Redesigning an antibody Fv against Sphingomonas phytoene synthase

The target was this phytoene synthase sequence, possibly one domain of the enzyme: MFNIDDAMADVVLKARDPALAAIKLAWWREQLQALDVTPPPAEPRLRAVSDHLIRNGVSGEQVSALEDGWLGVLHRDFDSASARGLILFGLLAQLLGEQKTEFQDLGRAWARADLARRTGETEWLRQGERTRVRVRRRMRPLTALAALALRDEERGFPLEPERTPGRSWALLRHRVSGRL

The starting binder was an antibody Fv with these heavy and light chains: VH: EVKLHQSGAELVNPGASVKISCKAPGYTFTVPTMEWVKQRPGHGLEWIGEINLSVGYTNYNEKFKDKATFTADTSSNTAYMQLSSLTSDDSAVYYCAKRSIIYWGQGTTVTVSS VL: DIELTQSPSSMYASLGERVTITCKASQDVVIYLNWFQQKPGKSPKTLIYHASKLADGVPSRFSGSGSGQDYSLIISSLEFEDMGIYYCLQYWKKPRTFGGGTKLELK

Computed backbone of the complex, before any changes:
């Protein structure tokens, strides 16, 4: 799923023309929707969705909802843009057998920090609703991304460089304790 | 082709609430977002809002924020819309539709007696 | 909110005639525009999505064109079953908004 999200990010964030970006987003949505009824094309990311997500009960239609989040980025609609993370985390939780809405805040936090890091724009990094939870060990690889996002929200700009000892410690602490 | 099945017509008193269901057939997540539309003669069509059935994300048209509440039962692939504090202005046909409003339900007529 | 203005509001046409219905948006909707048909007492049926793509099971006499703010639905050769009301819908921004409809009647 993250590879598809990255493809949509490249379409939106590297585009000079919002209309062209939107047409390319629509192409990704259609390709993902088509996976529910036809074999995947040669495109490696679409093949990965077919092989790993659809076989495990996450439909191409469900993954295609990431388009709404990226349209939110184009419109600078902060609720829709952060909901991209809610959608992505919710679908990944479904794959892991968890259908808890408790990951909504974590997904939104991840999406806000992700956009701030990709764009360098301070307006994407906003404090949101924050529920302190202890995450089950099974979910910790996914929620580790949210641990870094919450750290970015607390520290603000300038954003901490990637791969610092502080970020490494945040990941290790979360892996061991499950706390956010 | 996805066919959406809505609950039957409702006759209700002013001030009451009504809950409309919309069920997508088949497997759990073929309809990740359900959209709701109101059709009233002389007033055209109005978008009420949406719910993502997989994750429960909701977004409401501001005109309907205090009128409509969306819920979902992901195990049955069913979306619900509750309309509260009913008045005669709420008498209409209500449709559910699949994301991007491509596939439509059959409609649910709500009649508020006065 | 994005306002959609359909023209004409109603029309009469003969079997076999080419029919064109227009939808003008108050702002650019970037091909995020659908056309649907509603017959009396029936639920809506989508004909065209993404401005120009034919929905599954819709006859090829239907086509859509346009971009930006100006969109058209075209019926190349009108058939008896094409009577009804035609609507445009934008889903570029929320709230989603609808055209006022075009009533198509046979002569």
């Amino acid at each position: 799923m993250f590879n598809i999200d990255d493809a949509m990010a490249d379409v939106v964030l590297k585009a000079r023309d919002p209309a062209l970006a939107a047409i390319k987003l629509a192409w990704w949505r259609e390709q993902l929707q088509a996976l529910d009824v036809t074999p995947p094309p040669a495109e490696p990311r679409l093949r990965a969705v077919s092989d790993h997500l659809i076989r495990n009960g996450v439909s191409g239609e469900q993954v295609s909802a990431l388009e709404d989040g990226w349209l939110g980025v184009l419109h600078r609609d902060f609720d829709s843009a952060s909901a991209r993370g809610l959608i992505l985390f919710g679908l990944l939780a479904q794959l892991l057998g968890e259908q808890k809405t408790e990951f909504q805040d974590l997904g939104r936090a991840w999406a806000r920090a992700d956009l701030a890091r990709r764009t360098g724009e301070t307006e994407w990094l906003r404090q949101g609703e924050r529920t302190r939870v202890r995450v089950r060990r099974r979910m910790r690889p996914l929620t580790a991304l949210a641990a870094l996002a919450l750290r970015d929200e607390e520290r603000g700009f300038p954003l901490e460089p990637e791969r610092t000892p502080g970020r490494s410690w945040a990941l290790l602490r979360h892996r061991v304790s499950g706390r956010l | 082709e996805v066919k959406l099945h809505q609950s039957g017509a409702e006759l209700v008193n002013p001030g009451a609430s009504v809950k409309i269901s919309c069920k997508a057939p088949g497997y759990t997540f073929t309809v990740p977002t359900m959209e709701w539309v109101k059709q009233r003669p002389g007033h055209g069509l109005e978008w009420i809002g949406e719910i993502n059935l997989s994750v429960g994300y909701t977004n409401y048209n501001e005109k309907f924020k205090d009128k409509a509440t969306f819920t979902a039962d992901t195990s049955s692939n069913t979306a619900y819309m509750q309309l509260s504090s009913l008045t005669s202005d709420d008498s209409a046909v209500y449709y559910c539709a699949k994301r991007s409003i491509i596939y439509w339900g059959q409609g649910t007529t709500v009649t508020v007696s006065s | 909110d994005i306002e959609l203005t359909q023209s004409p509001s109603s029309m009469y046409a003969s079997l076999g005639e080419r029919v064109t219905i227009t939808c003008k948006a108050s702002q650019d909707v970037v091909i995020y525009l659908n056309w649907f048909q509603q017959k009396p007492g029936k639920s809506p049926k989508t004909l065209i999505y993404h401005a120009s793509k034919l929905a599954d099971g819709v006859p090829s006499r239907f086509s859509g064109s346009g971009s930006g703010q100006d969109y058209s639905l075209i019926i190349s050769s009108l058939e008896f079953e094409d009577m009804g009301i035609y609507y445009c819908l934008q889903y570029w921004k929320k709230p989603r908004t609808f055209g006022g409809g075009t009533k198509l009647e046979l002569k």

The site was almost entirely helical. It mixed acidic target residues (E30, E61, E67, D68, D79) and basic R29 with nonpolar patches around A22, L71 and L86. Residues are numbered sequentially along each chain, and each candidate was made from the best design so far, the parent. All structures and effects here are a model's predictions, plausible but never measured.

Heavy K98E replaced a lysine in CDR-H3 that formed a salt bridge with target E61. Predicted binding was worse than the parent's. The model could not place the glutamate reliably, but an acid facing another acid probably turned attraction into repulsion.

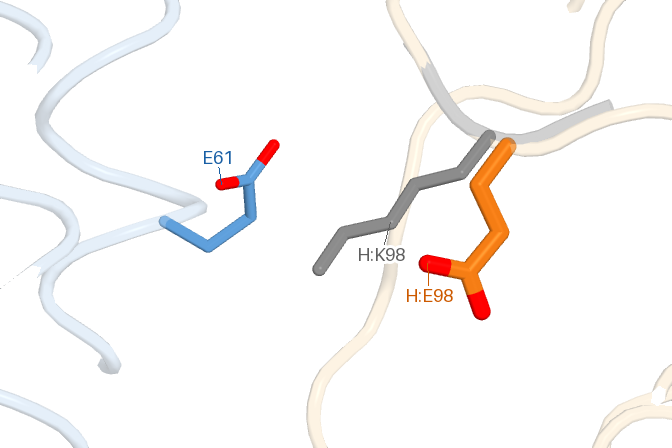
Heavy K98E beside target E61, with the old side chain gray, the new one orange and target residues blue. Each close-up shows one of several predicted models, with close polar atoms joined by dashes; some don't hold up in repeat predictions, and the text doesn't count them.

Heavy N52Y enlarged a CDR-H2 residue that only grazed target A65 and I87. The modelled grip stayed about as it was. The tyrosine hydrogen-bonded to target D68 and rested on I87, while a hydrogen bond to target R29 passed from light H50 to heavy S100. The added contacts brought no clear benefit, and the parent was kept.

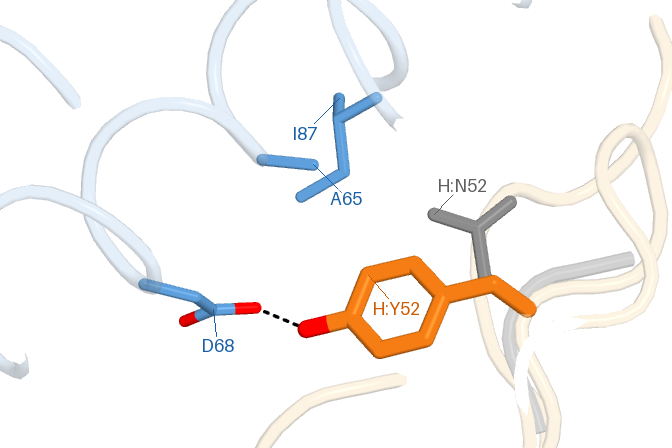
Heavy N52Y with target A65, D68 and I87.

Heavy S100Y changed a CDR-H3 serine with no lasting target contact. The predicted hold was firmer, and this candidate became the parent. The ring lay against target R29 and E67 and hydrogen-bonded to E67, suggesting that tyrosine spanned a gap serine could not. Light K94 also took over a salt bridge to target D68 from heavy R99, while heavy K98 and light I31 lost some packing.

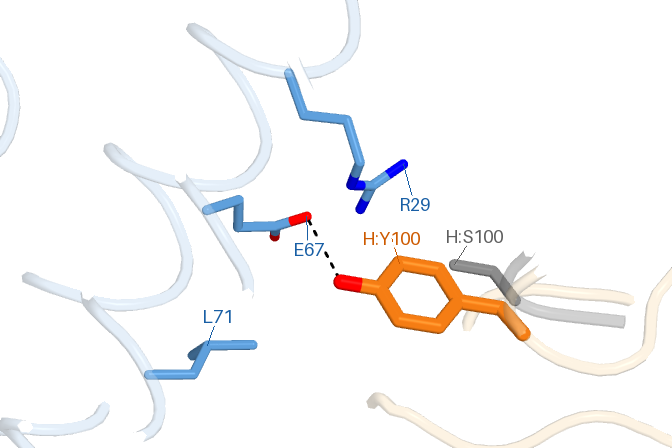
Heavy S100Y with target R29, E67 and L71.

Heavy R99S came with light K93E. The arginine had paired with target E61 and hydrogen-bonded to S64, and the lysine had leaned on target H75. The candidate showed a large loss of predicted affinity. Neither new residue had a dependable position. Removing positive charge and adding negative charge probably suited this acidic surface poorly, though the two effects could not be separated.

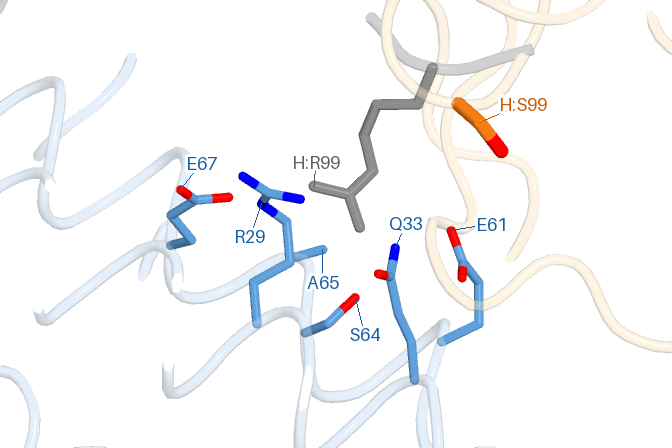
Heavy R99S laid onto the parent's pose, with target R29, E61, S64 and E67.

The next candidate combined heavy Y27R, G56R and Y100N with light Y32F. Heavy Y27 had no stable contact, and heavy G56 brushed target Q104. Heavy Y100 and light Y32 both hydrogen-bonded to target E67, with light Y32 also engaging A22 and L71. Computed binding went down sharply, and the new residues' positions were uncertain. Losing both hydroxyls at E67 was a plausible cause, but the arginines may have contributed.

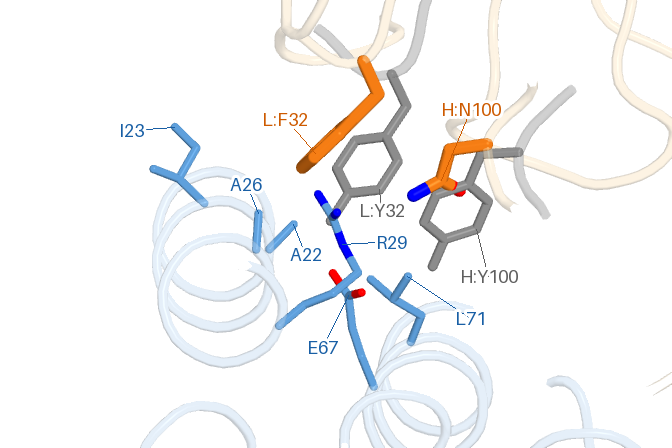
Light Y32F and heavy Y100N with target A22, R29, E67 and L71.

Light Y32E, on its own, replaced the CDR-L1 tyrosine that packed against target L71 and hydrogen-bonded to E67 and the A22 backbone. Predicted binding was greatly diminished. The glutamate hardly reached A22 or L71, and light W92 lost its contact with L71 too. A negative charge probably fitted badly between a nonpolar patch and E67.

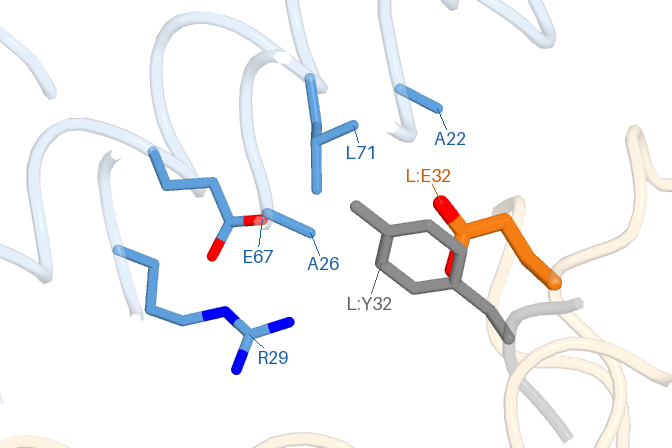
Light Y32E with target A22, E67 and L71.

Heavy Y57R replaced a CDR-H2 tyrosine that hydrogen-bonded to target D79 and covered A83 and L86. Modelled binding was far worse than the parent's. No trustworthy placement emerged. Arginine might in principle pair with D79, but it probably could not stand in for the ring on that nonpolar surface, and target R108 was nearby.

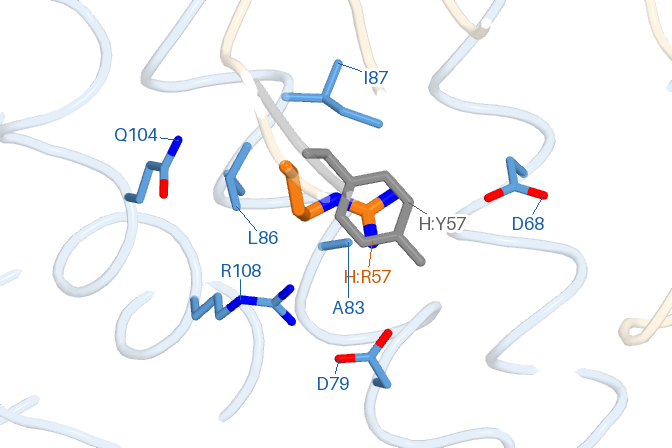
Heavy Y57R laid onto the parent's pose, with target D79, A83, L86 and R108.

Heavy S54T was paired with heavy Y100H. The serine had hydrogen-bonded to target Q62 and, through the backbone, to target K100, while the tyrosine engaged target R29 and E67. The predicted grip loosened. Threonine kept only the Q62 bond, histidine kept only the R29 packing, and heavy V55 came off target I87. Losing E67 may have mattered, though neither replacement was tested alone.

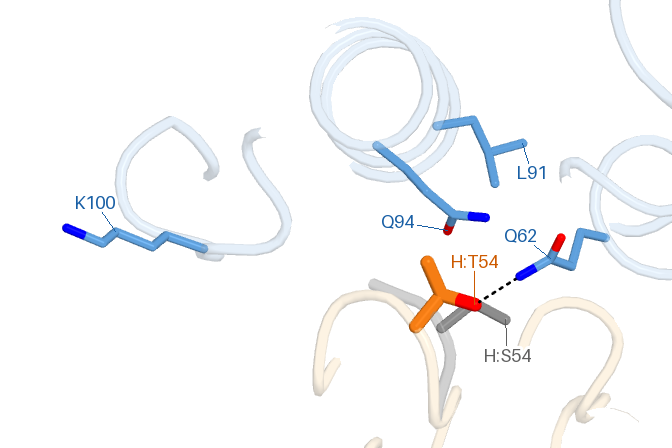
Heavy S54T with target Q62, L91, Q94 and K100.

Heavy F29L and light K94Y changed a phenylalanine that skimmed target D36 and S59, and the lysine paired with target D68. The computed hold was much looser. Leucine packed against D36 and heavy Y100 gained a hydrogen bond to D68, but the new tyrosine made only glancing contacts. The missing salt bridge was a likely, though unisolated, cause.

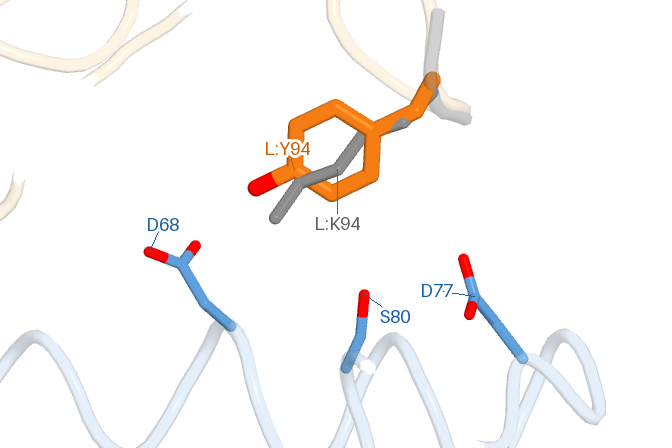
Light K94Y with target D68, D77 and S80.

Heavy F29S and P32A came with light V29I and V30I. Heavy F29 was marginally in touch with target D36 and S59, light V30 rested on target A19, and the other two had no persistent contact. The candidate showed a gain in predicted affinity and became the parent. Heavy S29 made a backbone hydrogen bond to S59, and heavy A32 settled against target E61 and Q62. Light I30 stayed on A19, and light I29 remained out of contact. Smaller residues may have let CDR-H1 sit closer, but no single replacement could be credited.

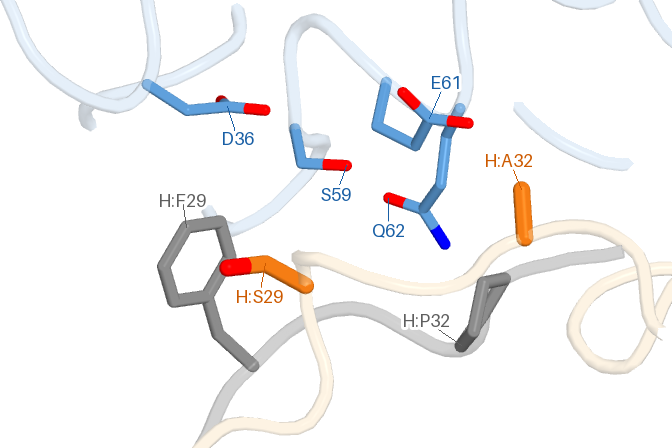
Heavy F29S and P32A with target D36, S59, E61 and Q62.

Light A51S added a hydroxyl to a CDR-L2 residue with no regular target contact. Predicted binding stayed put, and so did the parent. The serine found no partner on the target either, which probably explained the indifference.

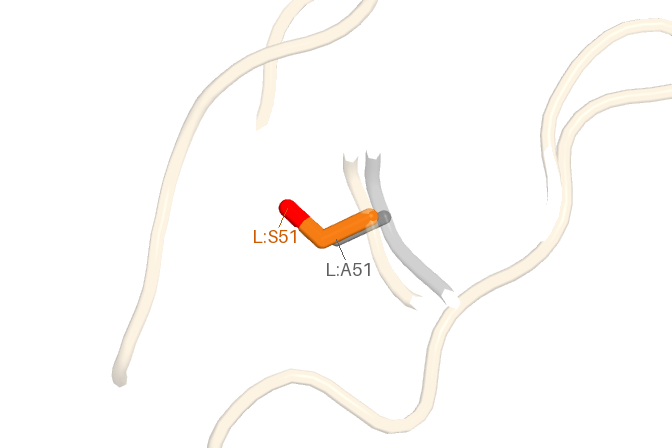
Light A51S, with no target residue close enough to draw.

Heavy V31T altered a CDR-H1 valine that just reached target E61. Modelled binding was essentially preserved, and the parent stood. Threonine made no steady contact. Heavy S29 gained packing on target D36, and heavy T30 replaced heavy A32 against target Q62, an apparently even trade.

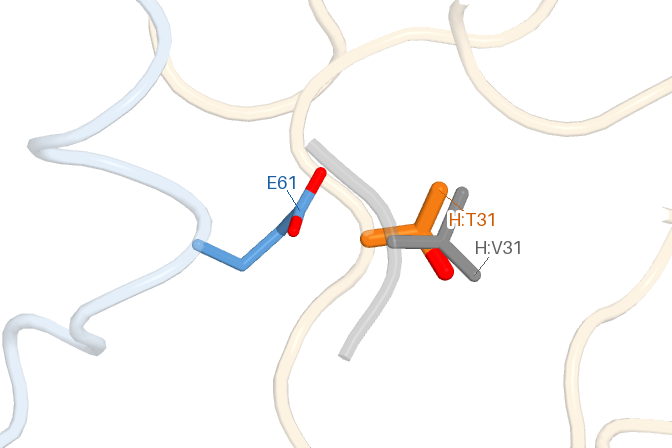
Heavy V31T beside target E61.

Heavy Y57D and Y100N removed the tyrosine on target D79, A83 and L86 and the one on target R29 and E67. Predicted binding was worse than the parent's. Aspartate kept L86 and formed a salt bridge with target R108, while asparagine scarcely touched R29. Heavy V55 lost target I87 and L91, although heavy R99 and light I30 gained packing. The new contacts apparently could not make up for the two rings.

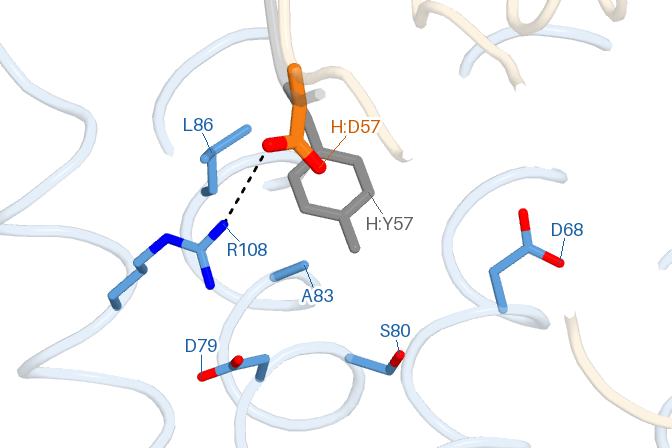
Heavy Y57D with target D79, A83, L86 and R108.

Heavy L53V in CDR-H2 and light L33F in CDR-L1 changed two leucines without steady target contacts. The predicted grip tightened, and this candidate became the parent. Neither new residue engaged the target, so contacts did not explain the gain. Both adjoined interface residues and might have adjusted their loops.

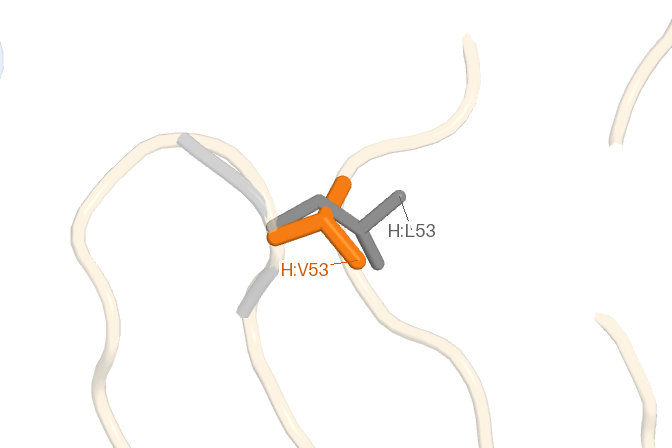
Heavy L53V, with no target residue close enough to draw.

That candidate was the best overall, with a confidently modelled interface and far better predicted binding than the start. It carried heavy F29S, P32A, L53V and S100Y, and light V29I, V30I and L33F.

Its sequences were: VH: EVKLHQSGAELVNPGASVKISCKAPGYTSTVATMEWVKQRPGHGLEWIGEINVSVGYTNYNEKFKDKATFTADTSSNTAYMQLSSLTSDDSAVYYCAKRYIIYWGQGTTVTVSS VL: DIELTQSPSSMYASLGERVTITCKASQDIIIYFNWFQQKPGKSPKTLIYHASKLADGVPSRFSGSGSGQDYSLIISSLEFEDMGIYYCLQYWKKPRTFGGGTKLELK

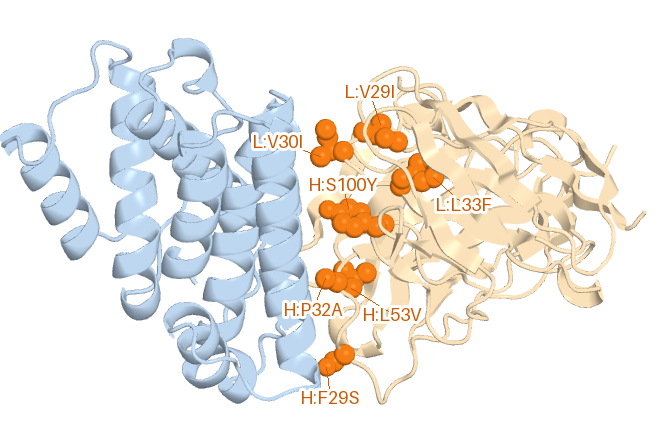
The final complex, with the target pale blue, the binder pale orange and side chains that differ from the start as orange spheres.

For this target, the predictions favored tyrosines that both packed and hydrogen-bonded: heavy Y100 at target R29 and E67, light Y32 at target A22, E67 and L71, and heavy Y57 at target D79, A83 and L86. Nonpolar heavy V55 and light W92, never varied, covered the target's L86 and L71 patches.

The predictions also favored keeping positive heavy R99 and light K94 opposite target E67 and D68, and small residues at heavy 29 and 32, though that evidence came from combined replacements. They argued against glutamate at heavy 98 or light 32, arginine at heavy 57, and combinations that gave up the interface tyrosines or salt bridges.